Designing an antibody Fv against a VRR-NUC domain protein

The target was a VRR-NUC domain-containing protein from Bacteroidota, possibly a single domain of it. Its site combined charged helices with hydrophobic strand residues and neighbouring loops. All structures and binding effects here were computed predictions, not experimental findings.

Target sequence: MKSLEGKLQTECFKWFRYAYPKYKKLFYAIPNGGSRNKIEAKNLKLQGVVPGVSDTCLAVPRNGYHGLYIEFKYGKNDLSDDQEEFLDEVKKQGYATAVVWTFDEFEKVITEYLK

Starting antibody: VH: QVQLTESGPGLVAPSQSLSITCTVSGFSLIGNGIHWVRQPPGKGLEWLVVILVGGSALYNSALKSRLSISKDNSKSQVFLKMNSLQTDDTAMYYCARETQLLYWGQGTTLTVSS VL: DIELTQSPATLSVTPGDSVSLSCRASQSVLRRLHWYQQKSHESPRLLIKYVTHSLSGIPSRFSGSGSGTDFTLSINSVETEDFGMYFCQQAFFTAFTFGGGTKLEIK

A model of the two together, with the target as the first chain:
């Protein structure tokens, strides 16, 4: 059973693939989480996993932005310091960013970005 | 320290063009976008335009036909031009740093009068 | 095109009163709503970002709330330095809109 954030993310990907099939391969998850033993966690860090990287990226430029990073949250959960720092850093590089707590928020973010 | 300073002509006749400059210090335009916002006397704030990090611009749709924005990263300057001025363009013009507009200049007054 | 309607246009209060300023959006702005204070002859000052997040140095008597289309800036026990204009702003990727403002004045 996936977390509540994971269920939201799954629903959003299902909708996105239905609504924007031509971008199906350009909207993707960045899997940063999961249970790991100490050896596996060290190897992933050495392989370039970075704390705070957003859950997803849309690799489609629009309106002067290079792409869009989206962080998923659920309920009362908010950004960690690492997540907020990452979003600030990619904004300085010309990326759009968003944080969404619901499917309706995700749908609005995507439709406004892709206009 | 972060600072933005607007400079402009002060008084312009109707039908002419406005050209105003935002000079920034304490940060780089290579990594930061700049907004222009105006405020008519005794009235609220109206967003005009943003120039993004990469040099692309997004305009207030109601004013887009009269506005243009550009920048010179090496001079730390952003330039706003507005054509076909009318008396209701009289306002204080501010520049502000992109992302929730935390840093604002002090503003420069434009009066459009014959 | 998102419109922000602030109410009331003017709010007259005595220092020590607690007040709420309303901002209503014509459509959902998805927590991308920010609050600014502007005192007489000054540039606007960001108070609250993303509906509820106070900036460093903002007095704790200021708080934001709301969701969807209805948002509130609350000031618990107004102080004399709080008088001035208050603006809400929505900011999406391609559009940035300010509300008409609420003037907070003494008495």
């Amino acid at each position: 059973m996936k977390s509540l954030e994971g269920k939201l993310q799954t629903e959003c990907f299902k909708w996105f693939r239905y609504a924007y099939p031509k971008y199906k391969k350009l909207f993707y998850a960045i899997p940063n989480g999961g249970s790991r033993n100490k050896i596996e966690a060290k190897n992933l860090k050495l392989q370039g996993v970075v704390p705070g990287v957003s859950d997803t990226c849309l690799a489609v430029p629009r309106n002067g932005y290079h792409g869009l990073y989206i962080e998923f949250k659920y309920g009362k959960n908010d950004l960690s310091d690492d997540q907020e720092e990452f979003l600030d850093e990619v904004k300085k590089q010309g990326y759009a960013t968003a944080v969404v707590w619901t499917f309706d928020e995700f749908e609005k973010v995507i439709t406004e970005y892709l206009k | 320290q972060v600072q933005l300073t607007e400079s402009g002509p002060g008084l312009v006749a109707p039908s002419q063009s406005l050209s105003i400059t935002c000079t920034v210090s304490g940060f780089s335009l290579i990594g930061n976008g700049i907004h222009w916002v105006r405020q008519p006397p005794g009235k609220g704030l109206e967003w005009l335009v943003v120039i993004l990090v990469g040099g692309s611009a997004l305009y207030n749709s109601a004013l887009k036909s009269r506005l243009s924005i550009s920048k010179d990263n090496s001079k730390s300057q952003v330039f706003l031009k507005m054509n076909s001025l009318q008396t209701d363009d009289t306002a204080m013009y501010y520049c502000a740093r992109e992302t929730q507009l935390l840093y604002w200049g002090q503003g420069t007054t434009l009066t459009v009068s014959s | 095109d998102i419109e922000l309607t602030q109410s009331p246009a003017t709010l007259s209060v005595t220092p020590g009163d607690s007040v709420s300023l309303s901002c209503r959006a014509s459509q959902s702005v998805l927590r991308r709503l920010h609050w600014y204070q502007q005192k007489s002859h000054e540039s606007p000052r960001l108070l609250i970002k993303y509906v509820t997040h106070s900036l460093s140095g903002i007095p704790s008597r200021f708080s934001g709330s709301g969701s969807g289309t209805d948002f509130t800036l609350s000031i618990n026990s107004v102080e004399t330095e709080d008088f001035g204009m208050y603006f809400c702003q929505q900011a999406f990727f391609t559009a940035f809109t300010f509300g008409g403002g609420t003037k907070l004045e003494i008495k």

Numbering ran sequentially along each chain. Initially, the heavy chain met the target loop around Tyr65, while the light chain covered the helix bearing target Glu105, Lys108 and Glu112.

The first variant was heavy-chain Leu52Phe/Glu98Asp. The leucine had rested against target Gly64 and Tyr65, while the glutamate had no stable partner. Versus the starting baseline, this variant was probably the stronger binder in the model, and both mutations were kept. The phenylalanine met target Tyr65 and Gly94, the aspartate grazed target Lys91 and Lys92, and heavy-chain Val53 gained a backbone hydrogen bond with target Lys92, suggesting a better-seated loop.

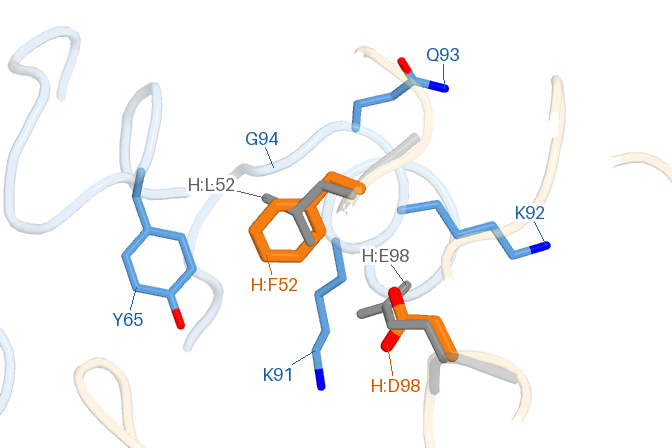
Heavy-chain Leu52Phe/Glu98Asp near target Tyr65 and Lys92, with the old binder overlaid on the new pose, old side chains gray, new ones orange and target residues blue. Throughout, dashed lines are the polar contacts of just the one model drawn; the text counts only contacts that most of the models share.

Light-chain Arg31Phe/His53Asn replaced an arginine lying against target Trp101 and a histidine grazing target Asp78. With these mutations, predicted binding weakened sharply, and the baseline stayed. No reliable pose emerged to explain why.

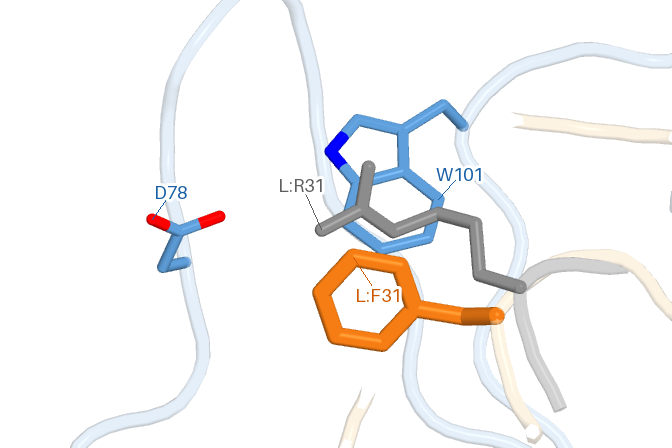
Light-chain Arg31Phe near target Asp78 and Trp101.

Heavy-chain Asn32Asp/Gly33Ile came with light-chain Tyr50Val. The asparagine had brushed target Lys92, the glycine had no partner, and the tyrosine had skimmed target Glu84, Asp88 and Lys91. When binding was computed, the variant bound more strongly than the baseline and replaced it. Aspartate and isoleucine both pressed against target Lys92, the aspartate forming a salt bridge, while the valine made no lasting contact. Light-chain Arg31 also paired with target Glu105, so better charge matching plausibly contributed.

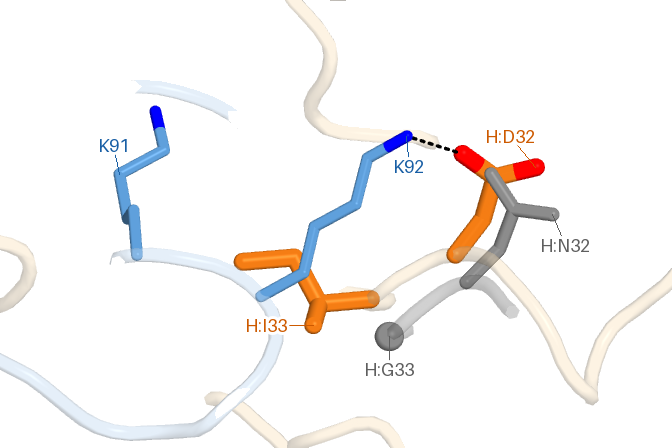
Heavy-chain Asn32Asp/Gly33Ile near target Lys91 and Lys92.

In light-chain Leu30Ile/Ala95Pro, the leucine had touched target Glu105 and Lys108, and the alanine had no partner. With these in place, modelled binding was weaker than for the baseline, which stood. The isoleucine added target Val109, but light-chain Phe93 lost that residue and target Ala96. Either mutation may have disturbed this hydrophobic packing.

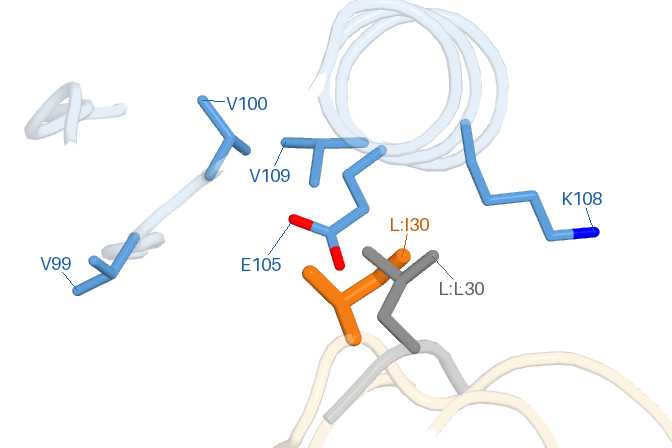
Light-chain Leu30Ile near target Glu105, Lys108 and Val109.

Heavy-chain Asp98Gln was paired with light-chain Arg32Lys. The aspartate had grazed target Asp88 and Lys92, and the arginine had hydrogen-bonded to the backbone of target Thr97. Following these mutations, the target was predicted to be bound about as well as by the baseline, which was retained. The glutamine lacked a partner and the lysine made only glancing contact, so the arginine's bond appeared dispensable.

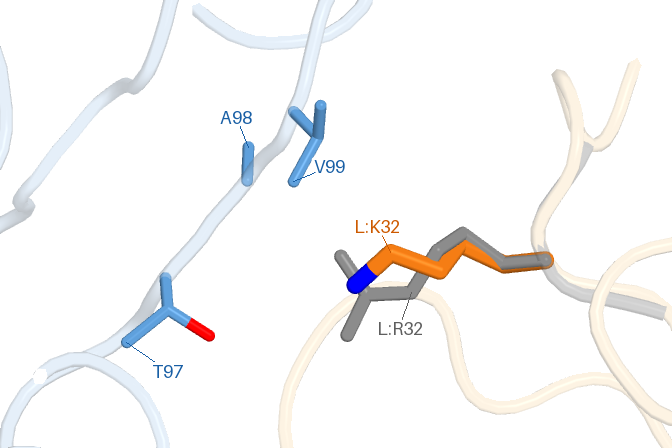
Light-chain Arg32Lys near target Thr97 and Ala98.

Heavy-chain Phe52Tyr/Leu58Gln accompanied light-chain Ser28Arg. On the target, the phenylalanine had touched Gly94, the leucine Gly64 and Tyr65, and the serine, faintly, Lys108. Introducing these mutations lowered predicted binding, and they were dropped. The tyrosine added target Lys91 and Lys92, the glutamine bonded to the backbone of target Asn63, and the arginine paired with target Glu105. However, light-chain Arg31 lost its bridge to that glutamate, so new contacts may have come at the expense of existing ones.

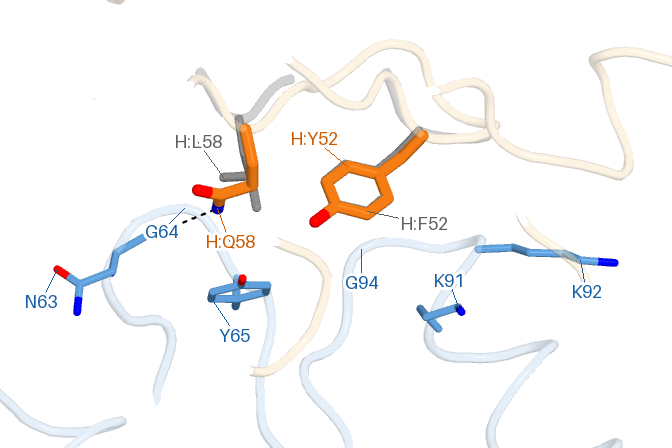
Heavy-chain Phe52Tyr/Leu58Gln near target Asn63, Tyr65 and Lys92.

Heavy-chain Leu58Tyr with light-chain Gln27Lys changed the leucine on target Gly64 and Tyr65 and a glutamine hydrogen-bonded to target Lys108. Versus the baseline, this variant was predicted to be much the weaker binder and was discarded. The tyrosine lay against target Asn63 and Tyr65. The lysine paired with target Glu112 but approached target Lys115, and light-chain Phe93 lost contact with that glutamate. Charge repulsion and the tyrosine's bulk were both possible causes.

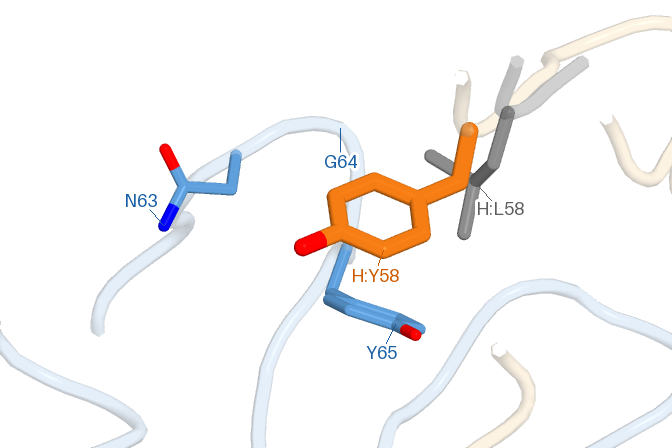
Heavy-chain Leu58Tyr near target Asn63, Gly64 and Tyr65.

Next came heavy-chain Ile33Arg with light-chain Arg31Lys/Phe93Leu. On the target, the isoleucine had touched Lys92, the arginine Trp101 and Glu105, and the phenylalanine Leu68, Ala96, Val109, Glu112 and Tyr113. With these mutations, computed binding weakened greatly, leaving the baseline unchanged. The pose moved, and none of the new residues held a contact. Leucine may have underfilled the hydrophobic patch, and target Lys92 may have repelled the incoming arginine.

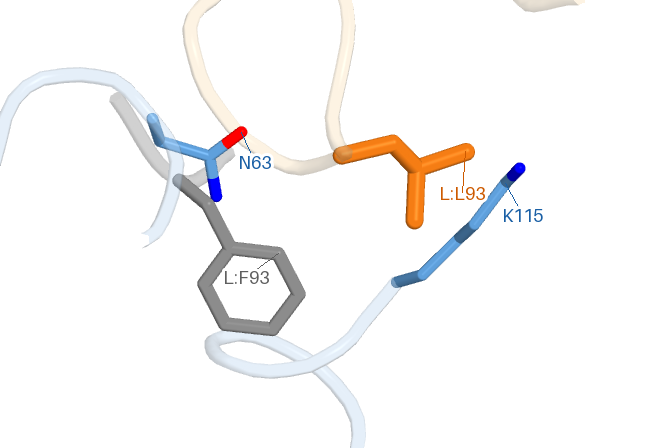
Light-chain Phe93Leu with target Asn63 and Lys115, the old binder overlaid on the new pose.

Heavy-chain Phe52Trp with light-chain Leu30His replaced the phenylalanine on target Gly94 and the leucine on target Glu105 and Lys108. Assessed in the model, the variant bound less strongly than the baseline and was set aside. The tryptophan spread across target Tyr65, Lys91, Lys92 and Gly94, and the histidine met target Trp101 and Glu105. The antibody shifted, with light-chain Arg31 leaving those last residues for target Asp78, perhaps because the larger rings did not fit the earlier pose.

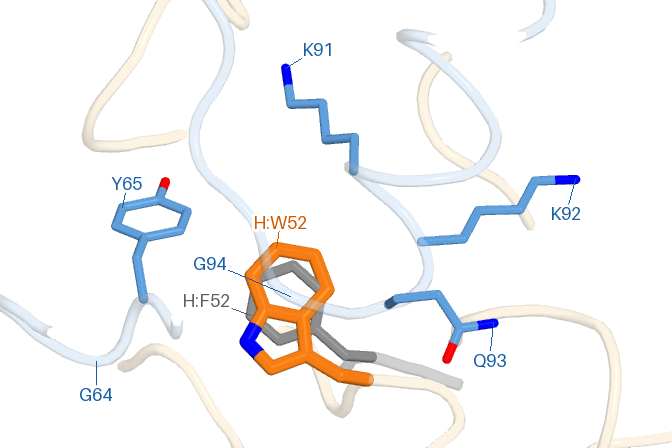
Heavy-chain Phe52Trp near target Tyr65, Lys92 and Gly94.

Light-chain Ser28Trp/His53Lys changed a serine grazing target Lys108 and a histidine with no stable partner. With these in place, predicted binding was stronger than for the baseline, and both were carried forward. The tryptophan lay across target Asp104, Glu105 and Lys108, and the lysine formed a salt bridge with target Asp78. Either contact might have helped.

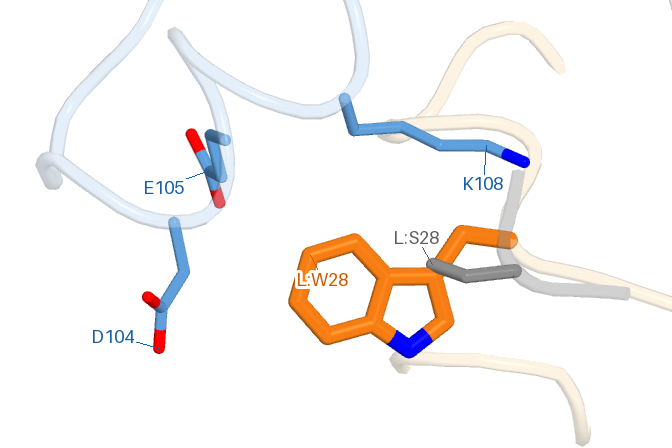
Light-chain Ser28Trp near target Asp104, Glu105 and Lys108.

Heavy-chain Phe52Glu came with light-chain Thr94Asn. The phenylalanine had covered target Lys92, Gln93 and Gly94, and the threonine had brushed target Asn63. Following these mutations, the target was expected to be bound far worse than by the baseline, which remained. The asparagine gained a backbone hydrogen bond with target Tyr65, but the glutamate hardly reached the surface. Losing the ring's packing probably outweighed the gains.

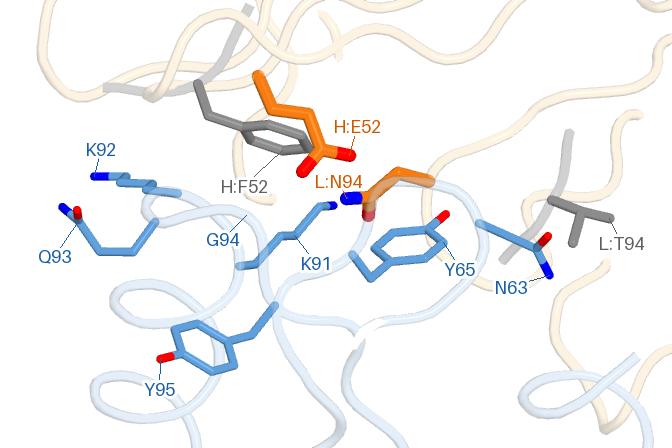
Heavy-chain Phe52Glu and light-chain Thr94Asn near target Tyr65, Lys91 and Gly94.

Heavy-chain Asp98Gly with light-chain Phe92Asn removed an aspartate near the like-charged target Asp88 and a ring on target Lys108, Val109 and Glu112. Introducing them left predicted binding essentially intact, and the baseline stayed. The glycine had no partner and the asparagine made little contact, but light-chain Arg32 paired with target Glu112. That bridge and reduced repulsion may have offset the lost packing.

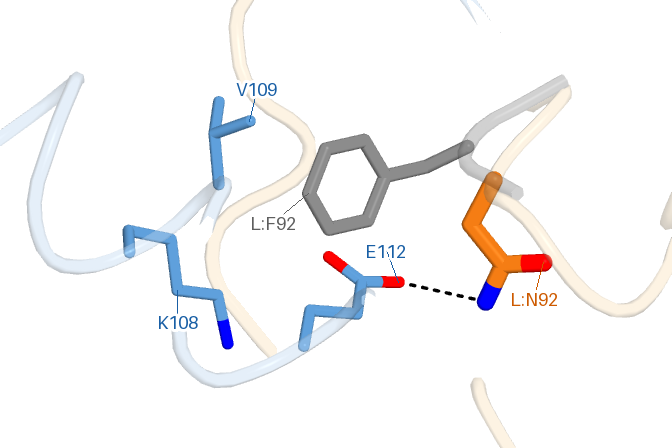
Light-chain Phe92Asn near target Lys108, Val109 and Glu112.

Heavy-chain Asp32Pro/Asp98Asn replaced the aspartate bridging to target Lys92 and the one near target Asp88. Versus the baseline, this variant was modelled as by far the weaker binder and was rejected. It had no dependable pose. Since heavy-chain position 98 had tolerated other residues, the proline was the likelier cause, removing a charge and restricting the backbone.

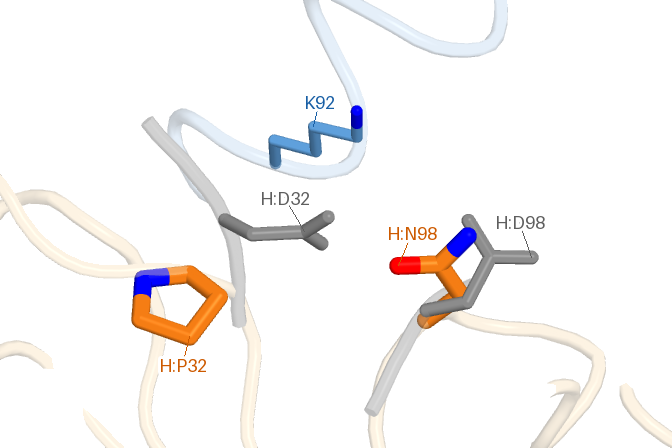
Heavy-chain Asp32Pro/Asp98Asn near target Lys92, overlaid on the earlier design's pose.

Heavy-chain Gly31Ala with light-chain Trp28Asn changed a glycine skimming target Lys92 and the tryptophan on target Asp104, Glu105 and Lys108. With these mutations, predicted binding held steady, and the baseline was kept. The alanine still only skimmed, and the asparagine retained just target Lys108. The large ring thus seemed optional, hinting that light-chain Lys53 mattered more to the earlier gain, although it was never tested alone.

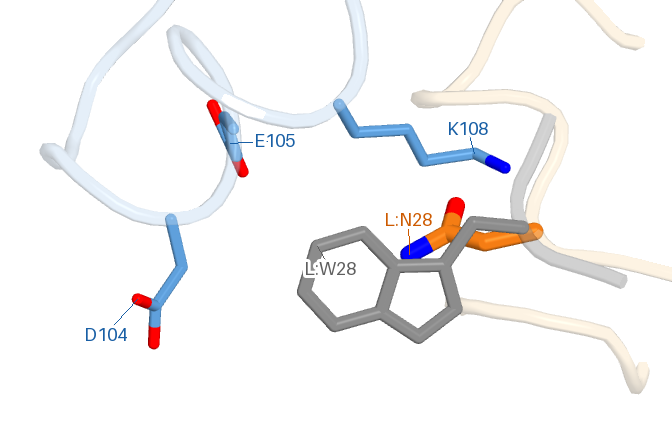
Light-chain Trp28Asn near target Asp104, Glu105 and Lys108.

Heavy-chain Val53Phe/Leu58Tyr accompanied light-chain Arg32Lys. On the target, the valine had bonded to the Lys92 backbone and touched Gln93, the leucine had covered Gly64 and Tyr65, and the arginine had bonded to Thr97. When binding was computed, the variant bound far less strongly than the baseline and was dropped. Its pose was uncertain, but the lysine had been tolerated before, so suspicion fell on the bulky rings.

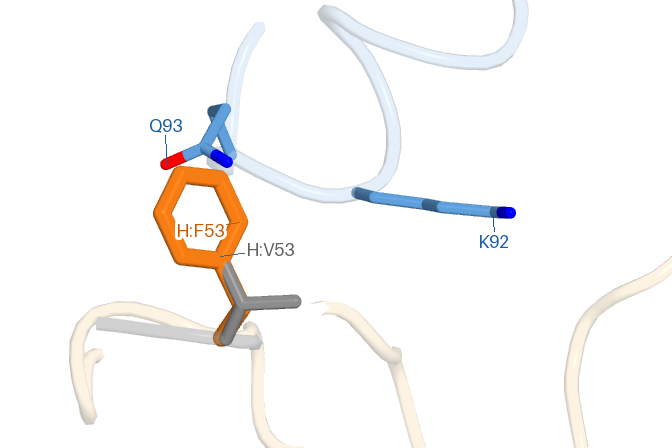
Heavy-chain Val53Phe near target Lys92 and Gln93, overlaid on the earlier design's pose.

Heavy-chain Leu58Tyr with light-chain Phe93Asn replaced the leucine on target Gly64 and Tyr65 and the ring on the patch around target Leu68 and Val109. With these in place, predicted binding was far weaker than for the baseline, which stood. No trustworthy pose was obtained. A small polar residue probably suited that patch poorly, though the tyrosine could also have been responsible.

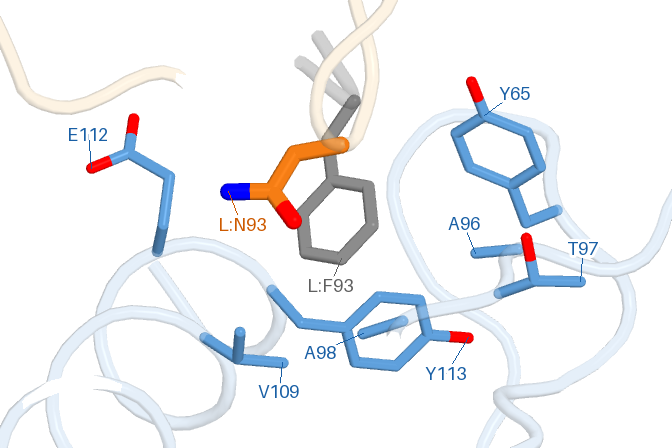
Light-chain Phe93Asn near target Ala96, Val109 and Tyr113, overlaid on the earlier design's pose.

The best design carried heavy-chain Asn32Asp/Gly33Ile/Leu52Phe/Glu98Asp and light-chain Ser28Trp/Tyr50Val/His53Lys. It was predicted to bind far better than the start, with moderate confidence in its interface.

Final sequence: VH: QVQLTESGPGLVAPSQSLSITCTVSGFSLIGDIIHWVRQPPGKGLEWLVVIFVGGSALYNSALKSRLSISKDNSKSQVFLKMNSLQTDDTAMYYCARDTQLLYWGQGTTLTVSS VL: DIELTQSPATLSVTPGDSVSLSCRASQWVLRRLHWYQQKSHESPRLLIKVVTKSLSGIPSRFSGSGSGTDFTLSINSVETEDFGMYFCQQAFFTAFTFGGGTKLEIK

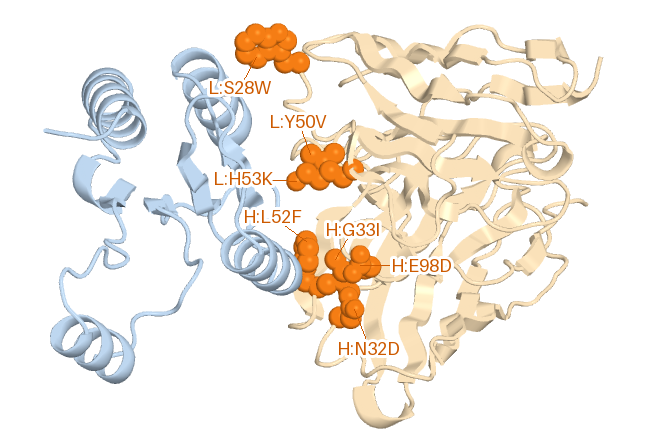
The whole final complex, with the target pale blue, the binder pale orange and side chains differing from the start as orange spheres.

Because mutations always came in groups, individual preferences remained inferences. The predictions favored enclosing target Lys92 with an acid at heavy-chain position 32 and hydrophobic heavy-chain Ile33, Phe52 and Val53, with heavy-chain Leu58 against target Tyr65. They also favored aromatic light-chain Phe93 on the hydrophobic patch, aliphatic light-chain Leu30 on the adjacent helix, and positive light-chain Arg31, Lys49 and Lys53 facing target Glu105, Glu84 and Asp78, respectively. Heavy-chain position 98 and light-chain positions 28, 32 and 92 appeared more forgiving.

The predictions disfavored variants with larger rings or an acid at heavy-chain position 52, aromatics at heavy-chain positions 53 or 58, or replacements for heavy-chain Asp32, light-chain Arg31 or light-chain Phe93. Overall, they favored matched charge and well-fitted hydrophobic side chains over added bulk.